# Reading a nanobody interface, one variant at a time

Target, a Lactobacillaceae response regulator (possibly one domain of it): MFPIYLLEDDSKQRANFAAIIKNTIMIHDLAMGLICETDNSQTLMNFVDQTHQGLFFLDMQIGKQKDEGLSTAMKIREQIVGAQIVFITTHDELSILTLERKVSPLDYILKDKGLDNIKQNIIEDILKVNDLLKSDEYKRENMFNYHIGTQYYSIPISEIIYLSTSKLNPHRVTLITKTKRPNLSAI

Starting nanobody: QVKLEESGGGLVQAGGSLRLSCAASGRTSENIPMGWFRQTPGKERELVAAIGTDHDFTHYADSVKGRFTISRDNAKSTVYLQMNSLKPEDTAVYYCAANDFYHGEFYWGPGTQVTVSS

Predicted starting complex, target first:
């Protein structure tokens, strides 16, 4: 079951987006589940500490912090190299910050385009991720497996750019991988 | 194919003001999010200010809030950075950036030097 997560502080919008996600899963009979829908970034991060994969729909602004969703995305990317991150927000100026913060989102959905546009883009992004998962099943025999503590991870060997150690942190291994796009384009 | 070109850099005394301009040209017929970054030797590029396709959505780095103002003139496809109360630590090469997320492309200008003397 591939996990989907939703972070949105407006309860009506959160319910609308959650319904779109659940209906997409049901209509297309996808091996996915909406595991978390929350208004709290720390609640979301508790799931991130226990997982190695996911599709994350994040609003940029949570409460008074207009970039809290971006900060959360940075933490997700640090812990889950292959995380699929989609922003749903009114703050398109913050898309510039993704250049600095190395988040590499899958998509950036603007709320001011209306609910029909948001719905279409959520559906498309879920289906894109589902196609990636089918490609990964085809290539599973060439997977690199690792764990950090009790969390297990698996990535295609073709995703690995390099592994390295650091003199400053000799017990730490740095893993640099390609984007998920190389796995999708293997089709 | 968006081309960005900065202008307005130069030498200024501490406490002074400069206005940077970034003209966008090329194929885009629509406004896109834009911003300013700066870089000093030996450090990574850092965000200074960002503006959305709508001029009402802006973001500033904490170090420049209240001193710098980003704005845009969509008819001229130009973004401005008004820099007031300049400090020596504002000395850097300033880069204009644009995020054409619709086409999946990021664009950078060649940069303009700003030097603030004490």
């Amino acid at each position: 079951m591939f996990p989907i997560y939703l972070l949105e502080d407006d309860s009506k919008q959160r319910a609308n987006f959650a319904a779109i996600i659940k209906n997409t899963i049901m209509i297309h009979d996808l091996a996915m589940g909406l595991i978390c829908e929350t208004d709290n970034s720390q609640t979301l991060m508790n799931f991130v500490d226990q997982t190695h994969q996911g599709l994350f729909f994040l609003d940029m602004q949570i409460g008074k912090q207009k970039d809290e969703g971006l900060s959360t995305a940075m933490k997700i990317r640090e812990q889950i190299v292959g995380a699929q991150i989609v922003f749903i927000t009114t703050h398109d100026e913050l898309s510039i910050l993704t250049l600095e913060r190395k988040v590499s989102p899958l998509d950036y959905i603007l709320k001011d385009k209306g609910l029909d546009n948001i719905k279409q883009n959520i559906i498309e992004d879920i289906l894109k991720v589902n196609d990636l998962l089918k490609s990964d099943e085809y290539k599973r025999e060439n997977m690199f497996n690792y764990h950090i503590g009790t969390q297990y991870y698996s990535i295609p060997i073709s995703e690995i750019i390099y592994l390295s150690t650091s003199k400053l942190n000799p017990h730490r291994v740095t893993l640099i991988t390609k984007t998920k796009r190389p796995n999708l384009s293997a089709i | 194919q968006v081309k960005l070109e900065e202008s307005g850099g130069g030498l200024v005394q501490a406490g002074g003001s400069l206005r940077l301009s970034c003209a966008a040209s090329g194929r885009t017929s629509e406004n896109i999010p834009m911003g300013w970054f700066r870089q000093t030797p030996g450090k990574e590029r850092e965000l200074v200010a960002a503006i959305g396709t709508d001029h009402d959505f802006t973001h500033y780095a904490d170090s420049v809030k209240g001193r710098f103002t980003i704005s845009r003139d969509n008819a001229k496809s130009t973004v401005y950075l008004q820099m007031n109360s300049l400090k020596p630590e504002d000395t850097a090469v300033y880069y204009c950036a644009a995020n054409d997320f619709y086409h999946g492309e990021f664009y950078w200008g060649p940069g303009t030097q700003v030097t603030v003397s004490s």

The site centres on the target's helical stretch D92 to E100, flanked by K66 and the strand bearing Y108. The nanobody meets it with all three CDRs and part of its framework. Numbering is sequential along each chain, not by an antibody scheme.

Every structure and outcome here is computed rather than measured. Each variant is built on and compared with the incumbent, the best design so far.

## 1. F101->I

Problem: F101, in CDR3, rests against target D107 and Y108. Does F101->I raise, lower or preserve predicted binding?

Solution: It raises it, and this variant becomes the incumbent. I101 keeps target Y108 and exchanges D107 for L110. A branched aliphatic side chain probably suits these hydrophobic neighbours better than a ring beside a carboxylate.

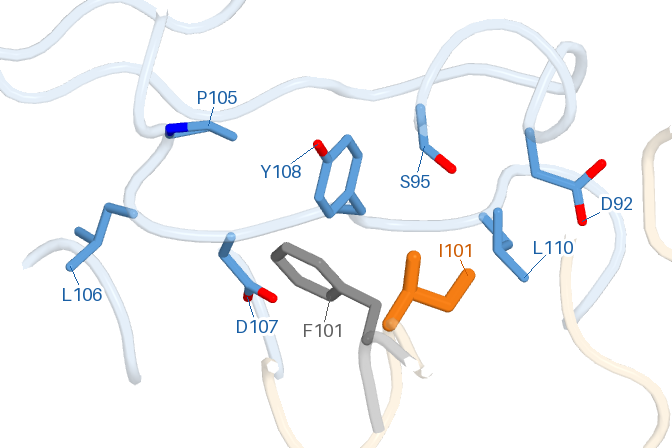
F101->I near target D107, Y108 and L110, with the old side chain gray, the new one orange and target residues blue. The close-ups each come from a single predicted structure, whose polar contacts are dashed; the text counts only contacts that most of the models share.

## 2. T53->N/N99->R

Problem: T53, in CDR2, hydrogen-bonds to target D92 through both backbone and side chain. N99, in CDR3, bonds to the backbone and side chain of target S95. Does T53->N/N99->R damage modelled binding?

Solution: It does, severely, and the incumbent stays. No reliable complex emerges. Two hydrogen-bonding positions change together, so this variant alone cannot apportion the blame.

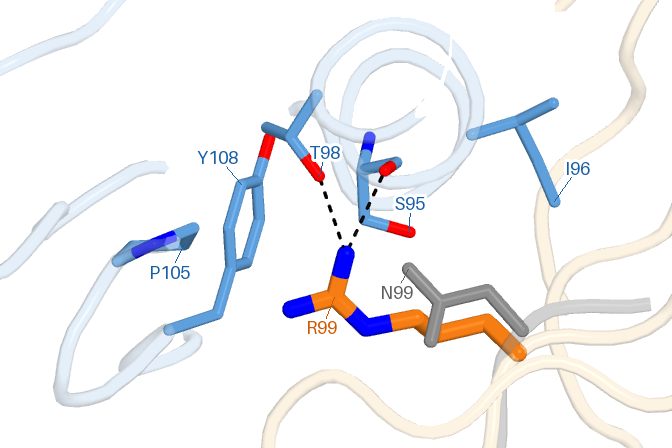
N99->R with target S95, I96 and Y108.

## 3. A97->K

Problem: A97, in CDR3, only grazes target I96. Might A97->K loosen the predicted hold?

Solution: No, the hold is about the same, and the mutation is not kept. K97 forms a salt bridge with target D29, but the nanobody sits differently, so this is no simple addition to the existing interface.

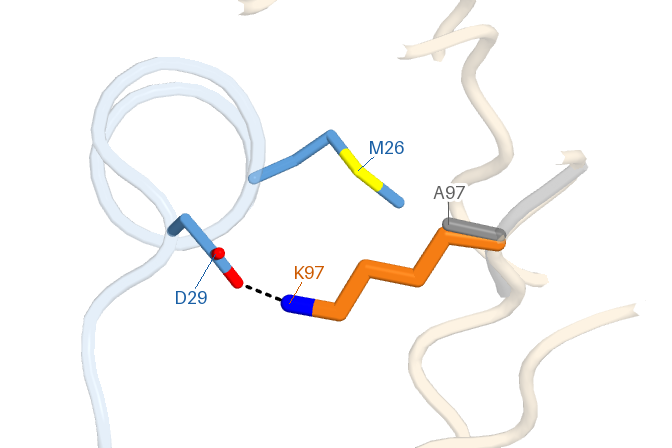
A97->K with target M26 and D29, the old binder overlaid on the new pose.

## 4. G52->H

Problem: G52, in CDR2, brushes target D92 and E93. Does G52->H raise, lower or preserve computed binding?

Solution: It lowers it sharply, and the incumbent stands. The nanobody finds no dependable placement. Glycine may let the loop approach the helix more closely than an imidazole ring allows.

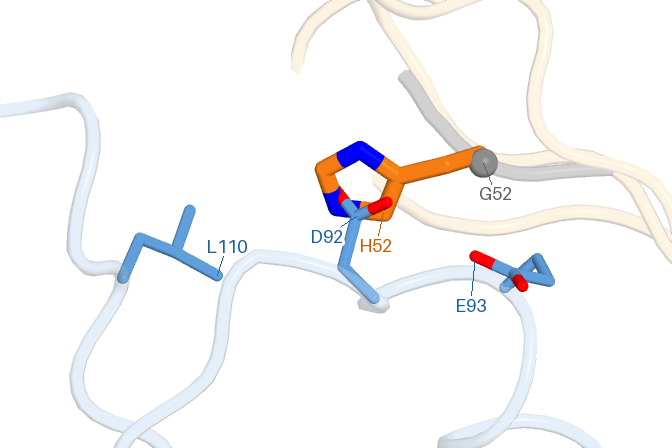
G52->H overlaid on the earlier pose, with target D92, E93 and L110.

## 5. I51->F

Problem: I51, also in CDR2, makes only faint contact with target E93. Is I51->F expected to harm binding?

Solution: It is; predicted binding suffers greatly, and the mutation is dropped. The docking becomes uncertain, which so faint a contact does not explain. This position usually faces a nanobody's core, so a ring might distort CDR2.

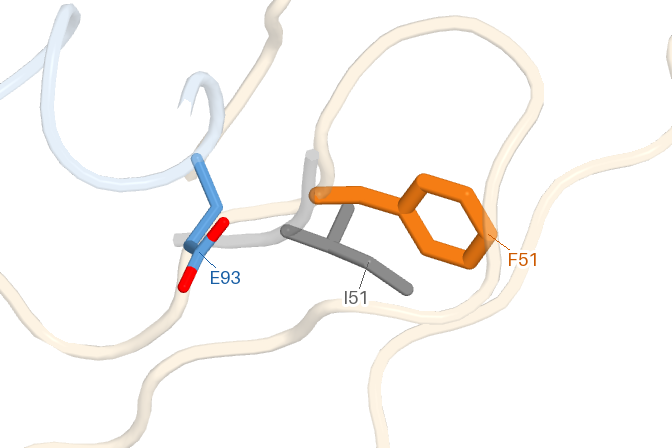
I51->F beside target E93.

## 6. T53->N

Problem: The binder's T53 both nestles against target D92 and hydrogen-bonds to it. Does T53->N alone weaken the modelled grip?

Solution: Yes, the grip is weaker, and the incumbent remains. Again no trustworthy pose appears, although the loss is smaller than with N99->R alongside. Asparagine can hydrogen-bond too, so polarity alone seems insufficient; threonine's shape may matter.

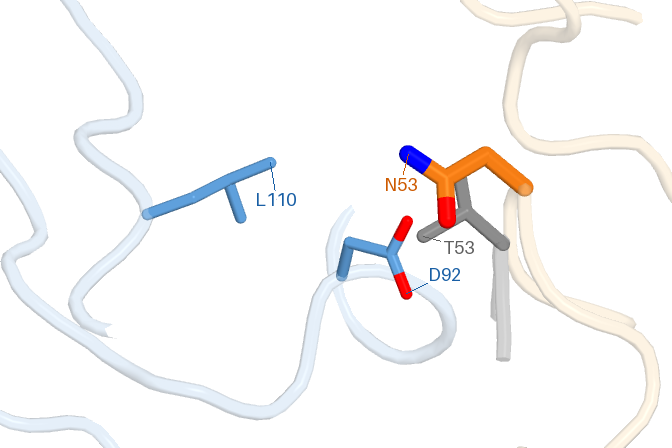
T53->N with target D92 and L110.

## 7. N99->Q

Problem: The amide of the binder's N99 hydrogen-bonds to target S95. Does N99->Q strengthen, weaken or preserve predicted binding?

Solution: It weakens it greatly and is discarded. The complex is no longer convincingly modelled. Glutamine offers the same amide one methylene farther out, which suggests that reach is critical here.

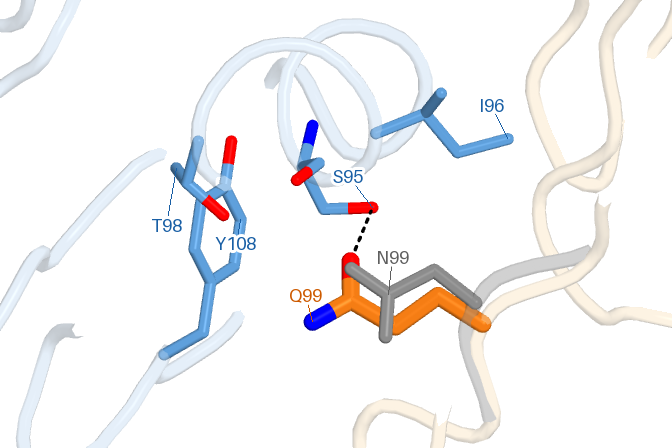
N99->Q with target S95, I96 and Y108.

## 8. Y102->F

Problem: Y102, in CDR3, lies against target K113 and hydrogen-bonds to it. Does Y102->F damage computed binding?

Solution: It doesn't; binding is about level, and the incumbent is retained. F102 lacks the hydroxyl and touches target L110 instead. Either the new contact compensates, or the bond to the lysine contributes little.

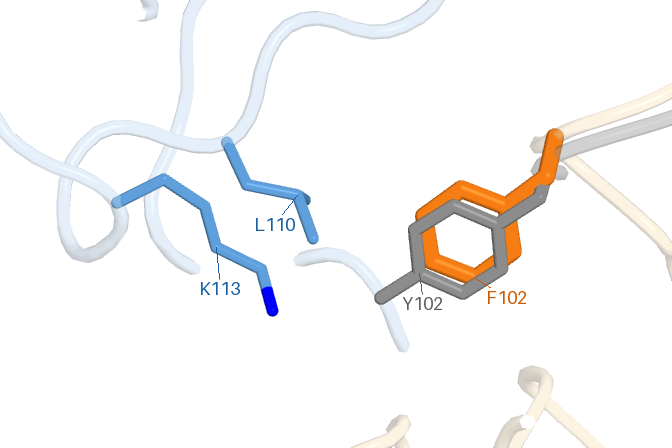
Y102->F with target L110 and K113.

## 9. T53->I/Y102->F

Problem: The binder's T53 and Y102 hydrogen-bond to target D92 and K113, respectively. Would T53->I/Y102->F reduce the predicted hold?

Solution: No, the hold is essentially unaffected, and neither mutation is carried forward. I53 keeps the backbone hydrogen bond and close contact with target D92. F102 has no lasting partner, and binder A50 loses touch with target E93.

Since Y102->F alone is neutral, the hydroxyl of T53 looks dispensable. Threonine and isoleucine both branch at the beta carbon, unlike asparagine, and that may help position the backbone.

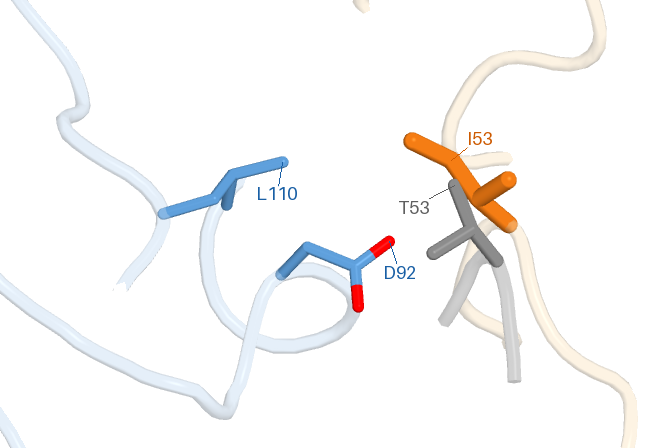
T53->I with target D92 and L110.

## 10. P33->F/A50->W

Problem: P33, in CDR1, contacts target D92 and I96, while A50, in CDR2, contacts target E93 and I96. Does P33->F/A50->W raise, lower or preserve modelled binding?

Solution: It lowers it drastically, so the incumbent stays. No credible pose is found. Two large rings probably crowd the space where the target helix lies, though either one could be responsible.

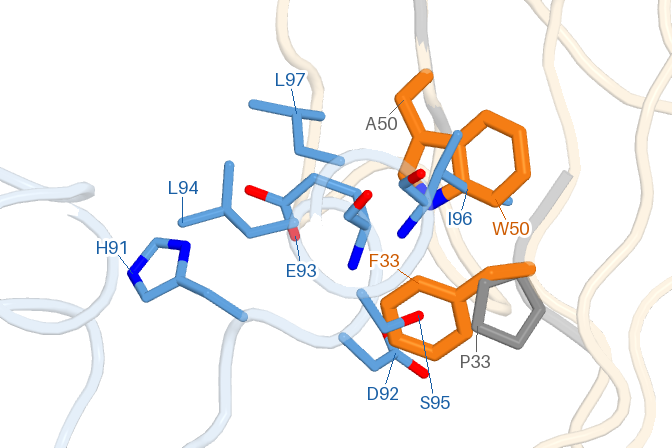
P33->F/A50->W overlaid on the earlier pose, with target D92, E93 and I96.

## 11. G104->L

Problem: G104, in CDR3, has no consistent contact with the target. Does G104->L harm predicted binding?

Solution: It doesn't; binding improves, and this variant is the new incumbent. L104 settles against target Y108, which binder I101 also touches. The leucine probably buries more of that ring, using space the glycine leaves empty.

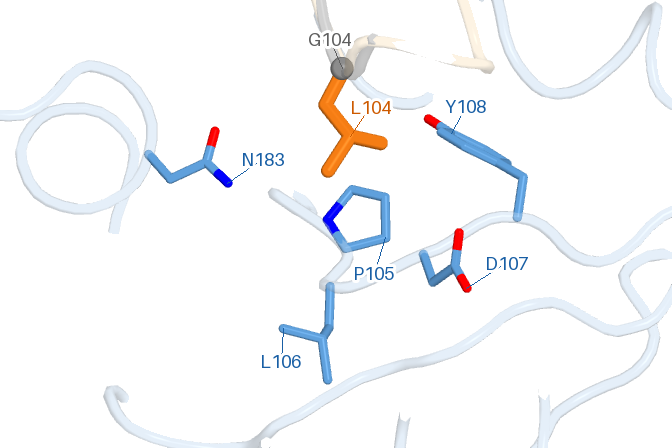
G104->L with target L106, D107 and Y108, the old binder overlaid on the new pose.

## 12. N99->F

Problem: In this incumbent, binder N99 hydrogen-bonds to target Y108 as well as S95. Might N99->F loosen the computed hold?

Solution: Yes, the hold is reduced, and asparagine stays. F99 leans on target S95 without those hydrogen bonds. Binder P33, T53 and L104 lose packing against target I96, D92 and Y108, respectively.

New contacts, including a salt bridge from binder E44 to target K102, do not make up the difference. The ring seems to nudge the whole interface out of register.

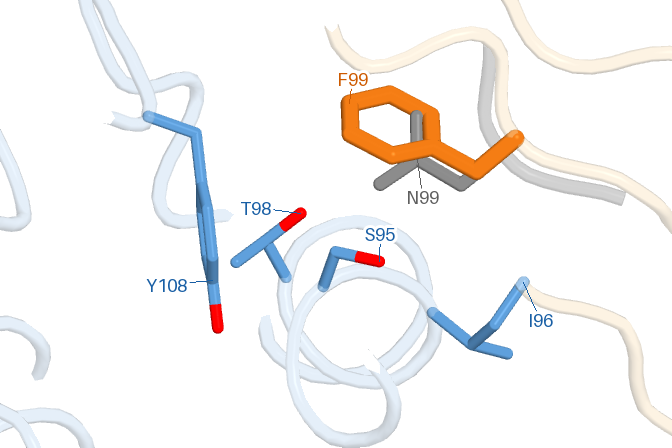
N99->F with target S95, I96 and Y108.

## 13. N99->R

Problem: Binder N99 still links target S95 and Y108 through hydrogen bonds. Does N99->R alone raise, lower or preserve predicted binding?

Solution: It lowers it steeply, leaving the incumbent in place. R99 touches target S95 and I96, but the hydrogen bonds vanish. Binder F57 leaves target T90 and H91, and binder L104 leaves target Y108.

Binder E44 again pairs with target K102, and binder I101 reaches target D92 and S95. Glutamine, phenylalanine and arginine are all larger than asparagine, so this spot probably needs a short polar side chain.

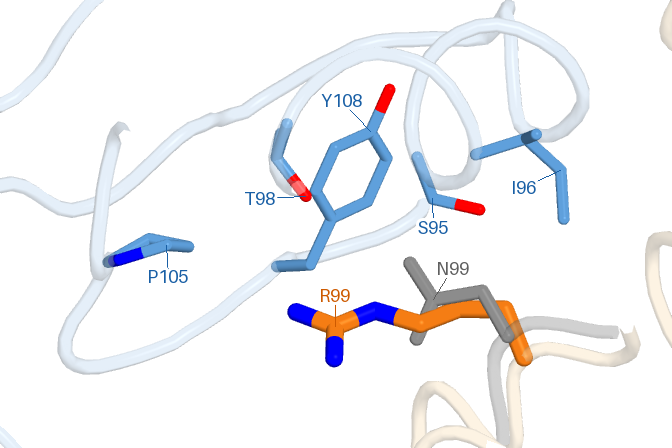
N99->R with target S95, I96, T98 and Y108.

## 14. F57->K/F106->E

Problem: F57, in CDR2, lies against target T90, H91 and E93. F106, in CDR3, covers target I96 and L99. Does F57->K/F106->E damage modelled binding?

Solution: It doesn't; binding improves, and both mutations enter the incumbent. K57 forms a salt bridge with target D112, hydrogen-bonds to the backbone of target T90 and stays against E93. E106 keeps only target L99, which binder N99 now touches too.

A lysine plausibly suits this acidic patch better than a ring does, but neither mutation is tested alone, so the credit belongs to the pair.

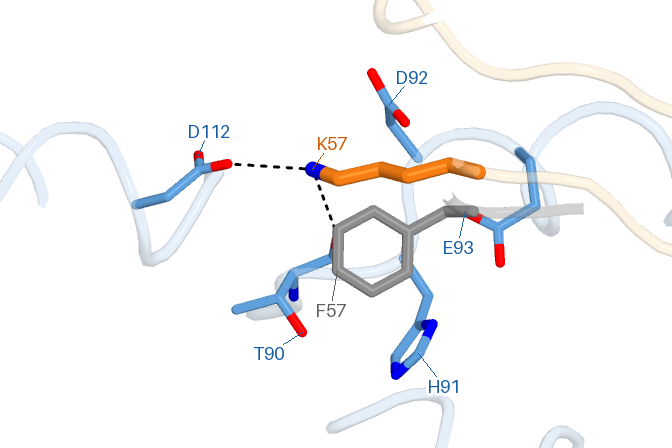
F57->K with target T90, E93 and D112.

## 15. P33->A

Problem: The ring of binder P33 sits against target D92 and I96. Would P33->A weaken the predicted grip?

Solution: Yes, greatly, and proline stays. A33 touches only target I96. Binder I101 gains target D92 and S95, while target Y108 loses its hydrogen bond with binder N99 and its contact with binder L104. Proline's shape and rigidity may keep the neighbouring CDR3 aligned.

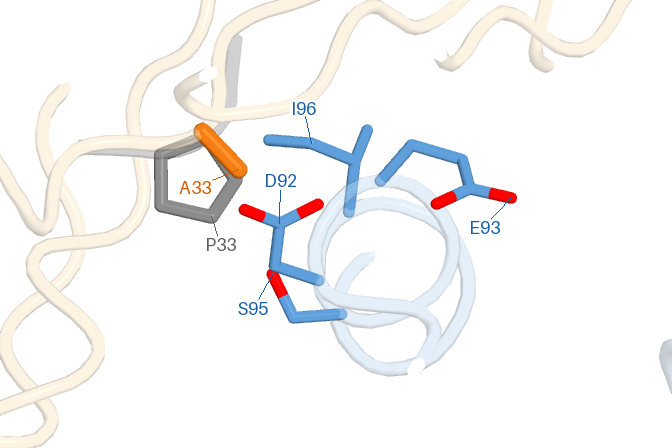
P33->A with target D92, S95 and I96.

## What this target wants

The best design is variant 14, carrying F57->K/F101->I/G104->L/F106->E. Its modelled interface is confident, and it is predicted to bind far better than the start.

Final sequence: QVKLEESGGGLVQAGGSLRLSCAASGRTSENIPMGWFRQTPGKERELVAAIGTDHDKTHYADSVKGRFTISRDNAKSTVYLQMNSLKPEDTAVYYCAANDIYHLEEYWGPGTQVTVSS

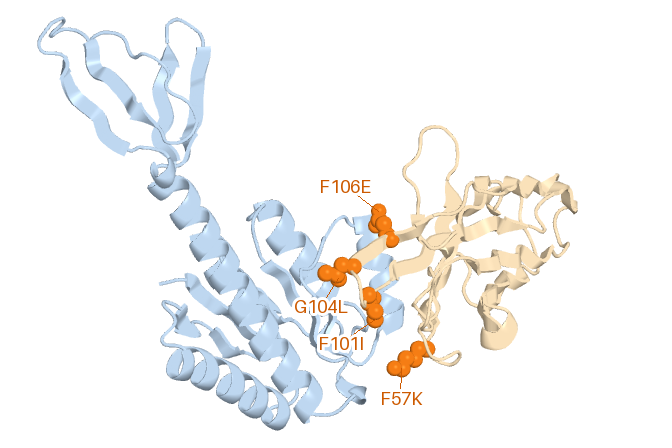
The final complex, with the target pale blue, the binder pale orange and side chains that differ from the start as orange spheres.

The predictions favor a close fit along the target helix. Binder P33, F37 and A50 surround target I96, binder L47 and H59 meet target L97, and binder W108 covers target L99. Of these, only P33 and A50 are varied here.

For polar anchors, they favor asparagine at binder position 99, bonding to target S95 and Y108, and a beta-branched residue at 53, whose backbone bonds to target D92. On the target's strand, they favor aliphatic side chains: binder I101 against Y108 and L110, and binder L104 against L106 and Y108. Binder K57, facing target E93 and D112, is favored in company with binder E106. Binder D54 remains near target D112, a like-charge pairing left untested.

Position 102 of the binder accepts either tyrosine or phenylalanine. The predictions argue against added bulk at binder positions 51, 52 and 99, asparagine at 53, large rings at 33 and 50 together, and trimming P33 to alanine.